Engineer: The target is a DRBM domain-containing protein from Trametes, possibly just one domain of it: MPRYLVELNNYLQKQGQSSALGWTESQTGAGNNILWTMTCKLNGEVMGSATAHQKGAAKEEAARQTLVTLGLLAEGGSAQ

The starting antibody Fv, numbered sequentially along each chain, is: VH: EVQLVQSGAEVKKPGASVKVSCKASGYTFTLFYLYWVRQAPGQGLEWIGEILPAMDKINFNEKFKSRATLTVDTSTSTAYLELSSLRSEDTAVYYCARRGPPQYWGQGTLVTVSS VL: DIQMTQSPSSLSASVGDRVTITCKASQNINNYLAWFQQKPGKAPKGLIRSTSLLLSGVPSRFSGSGSGTDFTLTISSLQPEDFATYYCQQYYSYPWTFGQGTKVEIK

A model of the two together, with the target as the first chain:
């Protein structure tokens, strides 16, 4: 399984930049139809944002988008 | 706010070298690729190469690889492009840019190569 | 290297017109296509990445479409500030390459 959040955290830790990482979350819907939106930020700058039925899944996709934004992952998840 | 501020215009003779600086502010300099593009007068854009300061990783356009050097000084958040063995066709505006989104561009540095 | 060919090289249009610019890649670049706007004496400004993803702060009248080798930038209702030169750029493989540009002028 992809571990994009782990990859992002490792990259930031190696650079002494773990404190740059921030998250915002929101939800919509009710009951069985709750959707979570997770937004990844670096020093307040939005890097990725994703919505899913599970908070963890939204967070992983936002982390993937962040890696793409940084140029550490090709768009679409292919080889770099 | 993110800013990329480049060094001033240069006039060089053929065979000389030029070193253009790009000082970054408003973001964590080491975490993002910074790349260089040039634009000859009245012409389109040409990608020169890029550097990721955090990993000291460089990708070049093969056309420039033998004459171009990309470096950074992380203590000043400054990137450098050095181009050697200058020719008249190297006359262009040289831009630095942070890989995005969003992309941020420097104001450009005119390098004129004339005898 | 992957060649990017834009058409037309220039066009004249009036405020309010729909403008369409095409970009063709010499080989498949999937959706790794960006569009830039450049005004005289200024650095390029990013508009779109991944073929159709509008960058932050870019007006919704800009849109992109296509896949593989054929791509289109559309401005649905041209505004005075949109008179500029537009470039496509592939970032599928190194070196990154740009189209030759399309100059959009006042009719």
């Amino acid at each position: 399984m992809p571990r994009y959040l782990v990859e992002l955290n490792n990259y930031l830790q190696k650079q002494g930049q773990s404190s740059a990482l921030g998250w915002t979350e929101s939800q919509t819907g009710a009951g069985n139809n709750i959707l979570w939106t997770m937004t990844c930020k670096l020093n307040g700058e939005v890097m990725g944002s994703a919505t899913a039925h599970q908070k963890g899944a939204a967070k992983e996709e936002a982390a993937r988008q962040t890696l793409v934004t940084l140029g550490l992952l090709a768009e679409g998840g292919s080889a770099q | 706010e993110v800013q990329l501020v480049q060094s001033g215009a240069e006039v060089k003779k053929p065979g000389a070298s030029v070193k253009v600086s790009c000082k970054a502010s408003g973001y964590t300099f080491t975490l993002f690729y910074l790349y260089w593009v040039r634009q000859a007068p009245g012409q389109g854009l040409e990608w020169i190469g890029e550097i990721l300061p955090a990993m000291d990783k460089i990708n070049f356009n093969e056309k420039f690889k033998s004459r171009a050097t990309l470096t950074v000084d992380t203590s000043t958040s400054t990137a450098y492009l050095e181009l050697s063995s200058l020719r008249s066709e190297d006359t262009a505006v040289y831009y630095c840019a942070r890989r995005g989104p969003p992309q941020y561009w420097g104001q450009g540095t005119l390098v004129t190569v004339s005898s | 290297d992957i060649q990017m060919t834009q058409s037309p090289s220039s066009l004249s249009a009036s405020v309010g017109d729909r403008v369409t610019i095409t970009c063709k890649a010499s080989q498949n670049i999937n959706n790794y296509l960006a569009w830039f706007q450049q005004k005289p004496g200024k650095a390029p400004k990013g508009l779109i990445r991944s073929t159709s993803l509008l960058l932050s702060g870019v007006p919704s009248r800009f849109s992109g479409s296509g896949s593989g080798t054929d791509f289109t930038l559309t401005i649905s209702s041209l505004q005075p500030e949109d008179f500029a030169t537009y470039y496509c750029q592939q970032y599928y493989s190194y070196p990154w390459t740009f189209g030759q540009g399309t100059k959009v002028e006042i009719k």

Where does it sit?

Analyst: VH covers the target's helical Tyr11, Leu12, Gln15 and Gln17, the stretch from Asn43 to Met47, and Thr69 to Gly71. VL meets the target's Glu75. All structures and outcomes here are model predictions, so experiments might show something different.

Engineer: The first design changes VH threonine 28 to serine, threonine 30 to isoleucine, tyrosine 33 to tryptophan and alanine 54 to glycine. Thr28 touches target Gln17 and Asn43, Thr30 grazes Tyr11 and Gln15, Tyr33 rests on Gly71, and Ala54 meets Tyr11 and Gln15. What happens?

Analyst: The modelled interaction gets stronger, and these mutations carry forward. Ser28 hydrogen-bonds to Gln17 and Asn43, Ile30 lies against Gln15 and Gln17, and Trp33 bonds to the Gly71 backbone, while Gly54 only brushes Gln15. The added bonds may help, but no mutation is isolated.

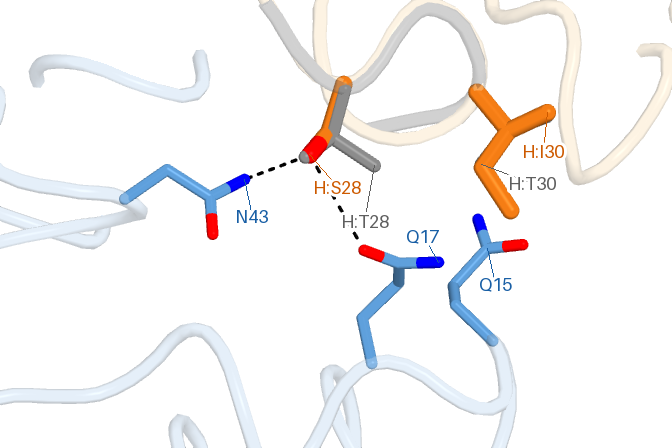
VH threonine 28 to serine and threonine 30 to isoleucine, with old side chains gray, new ones orange, and target Gln15, Gln17 and Asn43 blue. In every panel, a dashed line is a polar contact in that particular model; the text follows the consensus of the predictions, so the two can differ.

Engineer: What about VH isoleucine 30 to leucine and methionine 55 to tryptophan? Met55 lies against target Tyr11 and Lys14.

Analyst: This is a much poorer predicted binder. Trp55 keeps those neighbours, but Leu30 loses its hold on Gln15 and Gln17, and VL Tyr91 lets go of Glu75. Leucine's different branching may fit less well.

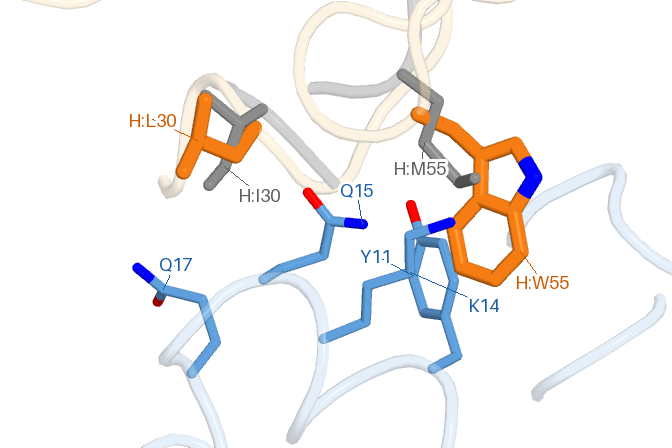
VH methionine 55 to tryptophan and isoleucine 30 to leucine, near target Tyr11, Lys14, Gln15 and Gln17.

Engineer: Next come VH phenylalanine 29 to isoleucine, VL tyrosine 32 to lysine and VL leucine 53 to threonine. Only Tyr32 has steady contact, with target Glu75.

Analyst: The combination is predicted to be beneficial and becomes the best design so far. Lys32 only skims Glu75 and Gly76 here, though its positive charge may suit the glutamate. The backbone bond to Gln15 passes from VH Ile30 to Gly54. The contacts don't clearly explain the gain.

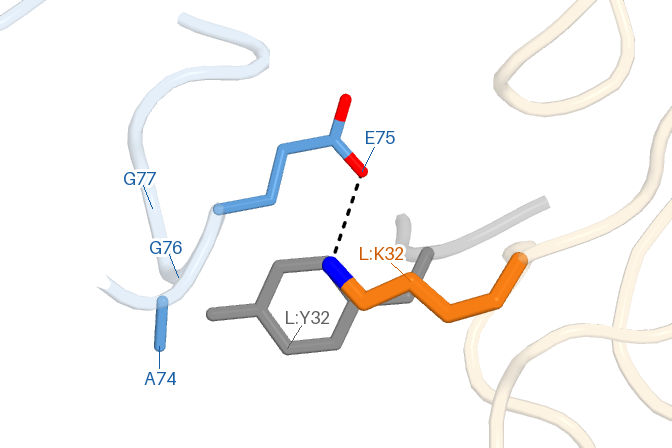
VL tyrosine 32 to lysine, near target Glu75 and Gly76.

Engineer: And VH leucine 31 to phenylalanine with proline 102 to serine? Leu31 nestles among target Tyr11, Leu12, Gln15 and Gln17, while Pro102 grazes Glu45.

Analyst: That is predicted to weaken binding greatly. Ser102 still only grazes Glu45. Phe31 also reaches Ala20 and Leu42, but VH Ser28 loses its bonds to Gln17 and Asn43. The larger ring may displace the loop.

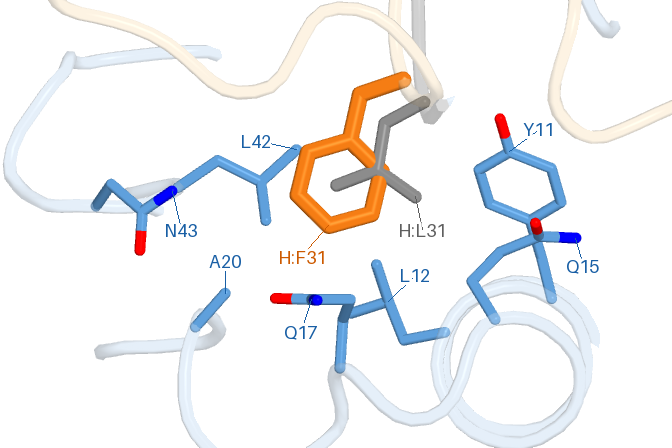
VH leucine 31 to phenylalanine, among target Tyr11, Leu12, Gln15, Gln17, Ala20 and Leu42.

Engineer: Suppose VH proline 102 goes to alanine, with methionine 55 to lysine. Met55 now touches only target Tyr11.

Analyst: This is a better predicted binder, and both mutations stay. Lys55 spans Tyr11 and Leu72, probably using its long hydrocarbon stem. Ala102 hardly touches the target, but VH Pro101 settles against Glu45, Met47 and Thr69. Either mutation could be responsible.

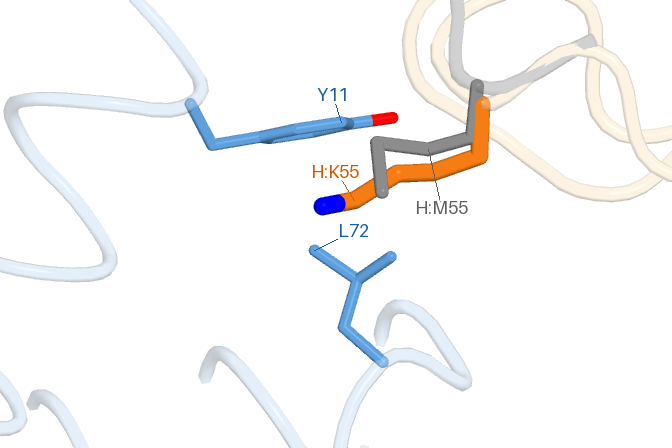
VH methionine 55 to lysine, beside target Tyr11 and Leu72.

Engineer: Now VH arginine 98 to leucine, glycine 100 to serine and proline 101 to leucine, plus VL asparagine 30 to histidine. Arg98 forms a salt bridge with target Glu45, Gly100 brushes Thr69, and Asn30 has no steady contact.

Analyst: The modelled interaction gets much weaker, and the pose shifts. Ser100 bonds to the Thr69 backbone, but the salt bridge disappears and Leu101 keeps only Glu45. New hydrogen bonds to Glu45 apparently cannot make up for these losses.

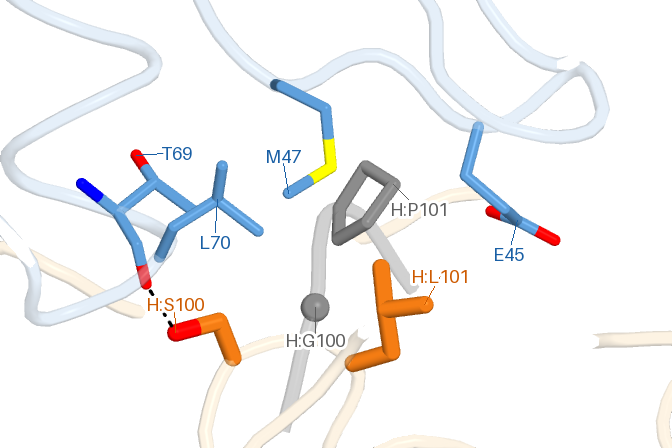
VH proline 101 to leucine and glycine 100 to serine, with the old binder laid onto the new pose, near target Glu45, Met47 and Thr69.

Engineer: How about VH leucine 52 to alanine, glycine 54 to histidine, glycine 100 to glutamate and tyrosine 104 to proline? Gly54 has its backbone bond to target Gln15, and the others make only glancing contacts.

Analyst: They are predicted to be strongly deleterious. His54 leans on Tyr11 without the Gln15 bond, VH Lys55 leaves Tyr11, and VH Trp33 leaves Gly71. Crowding at position 54 is one possible cause.

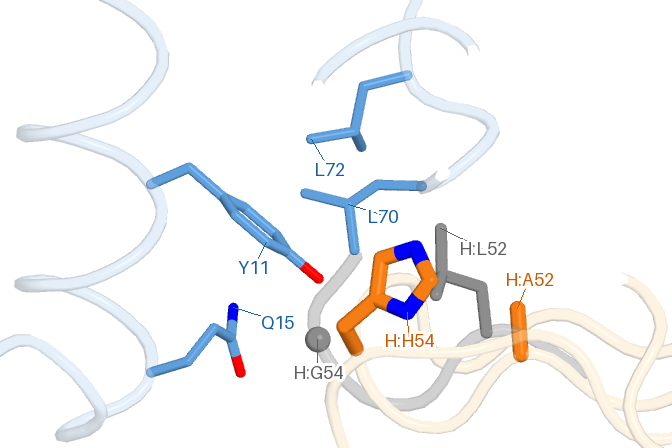
VH glycine 54 to histidine and leucine 52 to alanine, near target Tyr11, Gln15 and Leu72.

Engineer: Take VH isoleucine 30 to leucine, VH leucine 52 to isoleucine and VL tyrosine 91 to histidine. Ile30 covers target Gln15 and Gln17, Leu52 skims Tyr11 and Leu72, and Tyr91 now lacks steady contact.

Analyst: Predicted binding weakens sharply. Leu30 keeps only Gln15, and VH Ser28 loses its Asn43 bond, while Ile52 and His91 add little contact. Both designs with Leu30 lose packing on Gln17, suggesting isoleucine's shape matters, though neither isolates it.

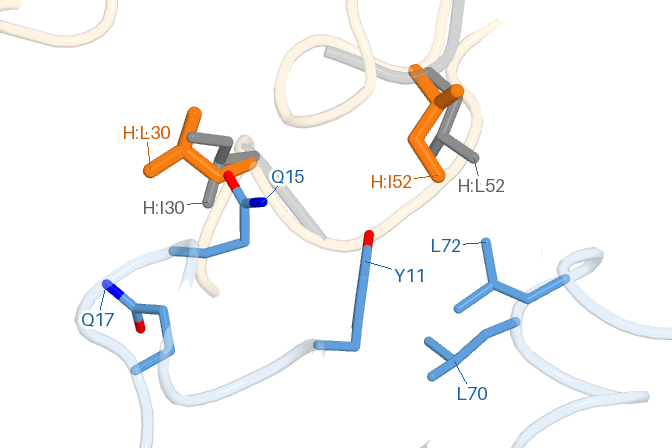
VH isoleucine 30 to leucine and leucine 52 to isoleucine, near target Tyr11, Gln15, Gln17 and Leu72.

Engineer: What of VH tryptophan 33 to arginine, glycine 54 to serine, lysine 55 to glutamate and glycine 100 to isoleucine? The old residues meet target Gly71, Gln15, Tyr11 with Leu72, and, faintly, Thr69, respectively.

Analyst: The result is a far poorer predicted binder. Ser54 bonds to Tyr11 and Ile100 reaches Thr69 and Gln80, but Arg33 scarcely touches Gly71 and Glu55 keeps only Leu72. VL Lys32 also loses a salt bridge to Glu75 that the best design so far has. The losses seem to outweigh the gains.

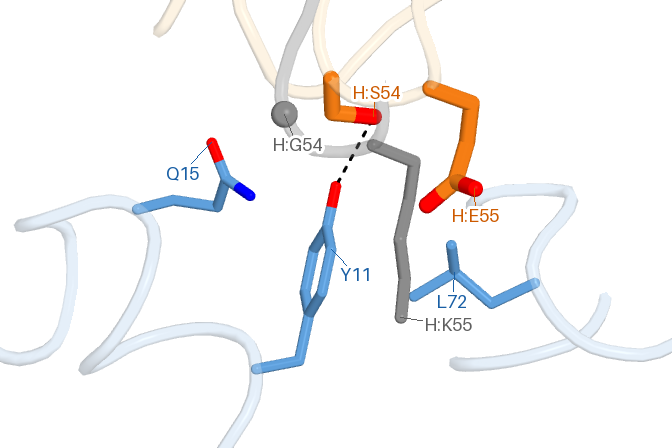
VH glycine 54 to serine and lysine 55 to glutamate, near target Tyr11, Gln15 and Leu72.

Engineer: And VH leucine 34 to methionine with VL asparagine 31 to lysine? Neither old residue steadily touches the target.

Analyst: The pair is predicted to be neutral and is not kept. The new side chains also stay clear, which probably explains it.

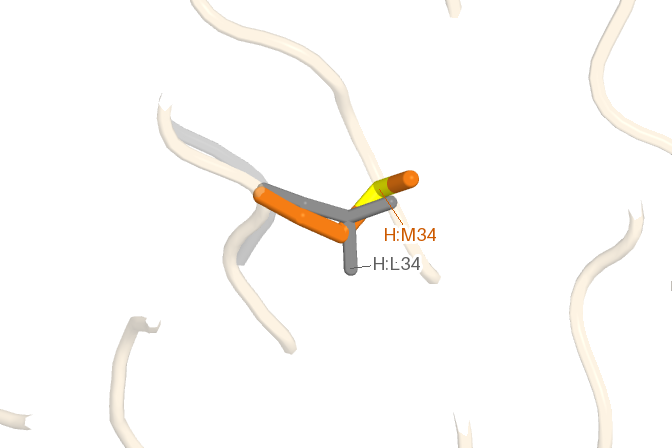
VH leucine 34 to methionine, with no target residue close enough to draw.

Engineer: What if VH leucine 34 to methionine comes with VL threonine 51 to alanine, also out of contact?

Analyst: The modelled interaction is essentially unchanged, likely because neither new residue engages the target. The best design so far stands.

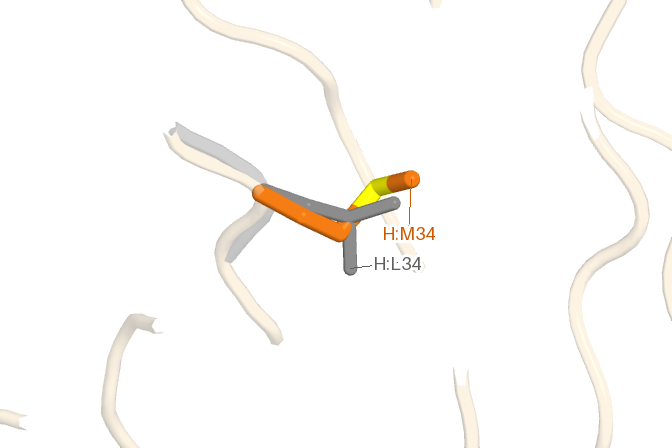
VH leucine 34 to methionine, with no target residue nearby to show.

Engineer: Consider VH phenylalanine 32 to isoleucine and tryptophan 33 to tyrosine. Phe32 lies on target Met47 and Leu70, and Trp33 bonds to the Gly71 backbone.

Analyst: This is predicted to weaken binding substantially. Ile32 no longer reaches Met47, and Tyr33 touches Gly71 without the hydrogen bond. Phenylalanine's breadth and tryptophan's ring NH may both matter.

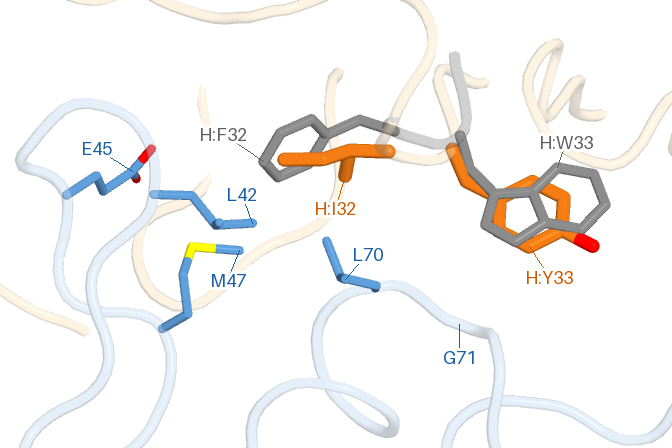
VH phenylalanine 32 to isoleucine and tryptophan 33 to tyrosine, near target Met47, Leu70 and Gly71.

Engineer: What about VH isoleucine 30 to lysine and glycine 54 to glutamate? Both old residues meet target Gln15, and Ile30 also covers Gln17.

Analyst: The modelled interaction gets far weaker. Both new residues hydrogen-bond to Gln15, but position 30 leaves Gln17, and VH Ser28 loses its bonds to Gln17 and Asn43. Accommodating long, charged side chains here may unseat Ser28.

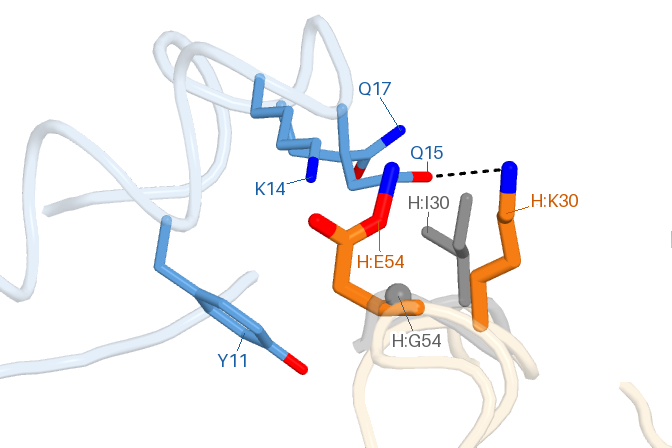
VH glycine 54 to glutamate and isoleucine 30 to lysine, near target Tyr11, Gln15 and Gln17.

Engineer: Then VH phenylalanine 32 to leucine, glycine 54 to asparagine and arginine 98 to tyrosine? The old residues hold target Met47 and Leu70, Gln15, and Glu45, respectively.

Analyst: They are predicted to be highly deleterious. No reliable binding arrangement emerges, so new contacts can't be described. Tyrosine cannot form arginine's salt bridge, which may contribute.

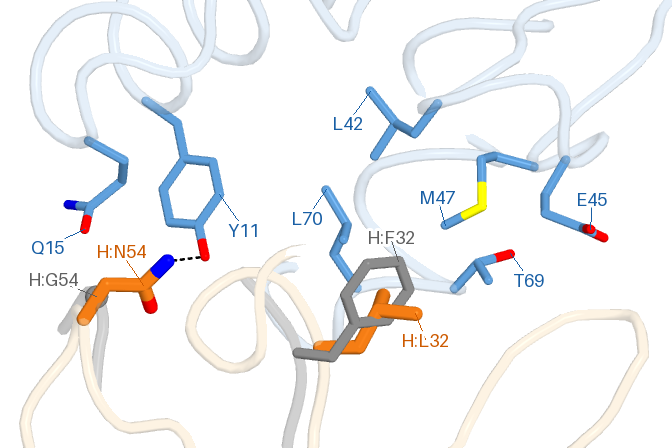
VH phenylalanine 32 to leucine and glycine 54 to asparagine, with target Tyr11, Gln15, Met47 and Leu70.

Engineer: And VH isoleucine 30 to tyrosine, phenylalanine 32 to methionine and glycine 54 to serine, with VL arginine 49 to glutamine? The VH residues have the contacts just described, and Arg49 now has no steady partner.

Analyst: This is a much poorer predicted binder. Met32 retains Met47 and Leu70, Tyr30 bonds to Gln15 but leaves Gln17, and Ser54 bonds to Tyr11 and Gln15. VH Ser28 again loses its hydrogen bonds, possibly because added bulk moves its loop.

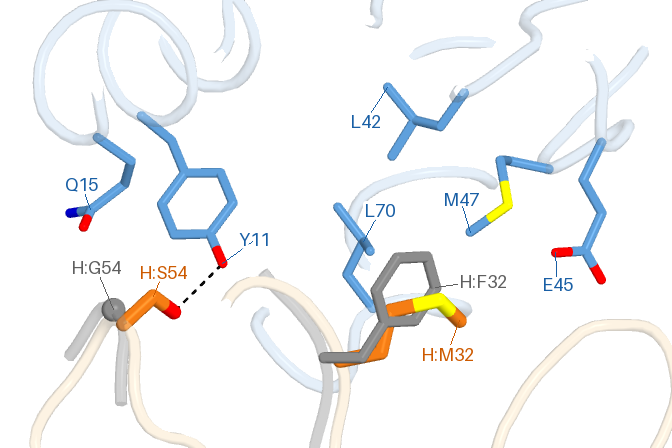
VH phenylalanine 32 to methionine and glycine 54 to serine, near target Tyr11, Gln15, Met47 and Leu70.

Engineer: Which design is best overall?

Analyst: The fifth, which combines the mutations of the first, third and fifth designs, is a far better predicted binder than the start: VH: EVQLVQSGAEVKKPGASVKVSCKASGYSIILFWLYWVRQAPGQGLEWIGEILPGKDKINFNEKFKSRATLTVDTSTSTAYLELSSLRSEDTAVYYCARRGPAQYWGQGTLVTVSS VL: DIQMTQSPSSLSASVGDRVTITCKASQNINNKLAWFQQKPGKAPKGLIRSTSTLLSGVPSRFSGSGSGTDFTLTISSLQPEDFATYYCQQYYSYPWTFGQGTKVEIK

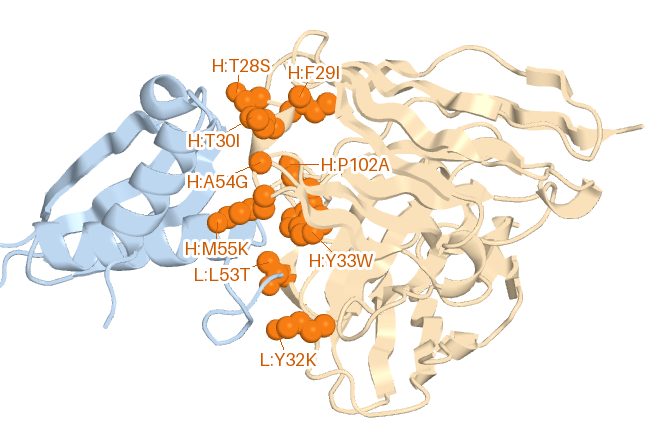
The whole final complex, with the target pale blue, the binder pale orange, and side chains that differ from the start as orange spheres.

Engineer: So what does this target want?

Analyst: The predictions favor a closely fitted first VH loop: small, polar Ser28 bonding to target Gln17 and Asn43, branched Ile30 over Gln15 and Gln17, Leu31 against Tyr11 and Leu12, aromatic Phe32 across Met47 and Leu70, and Trp33 bonding to the Gly71 backbone. They also favor tiny VH Gly54 beside Gln15, long VH Lys55 along Tyr11 and Leu72, and compact VH Pro101 against Glu45, Met47 and Thr69. Positive side chains, VH Arg98 and VL Lys32, pair with Glu45 and Glu75.

Since the mutations come in groups, each preference is an inference. The predictions argue against extra bulk at VH 31 or 54, replacing VH Ile30, Phe32, Trp33 or Arg98, and gaining new contacts at the cost of Ser28's hydrogen bonds.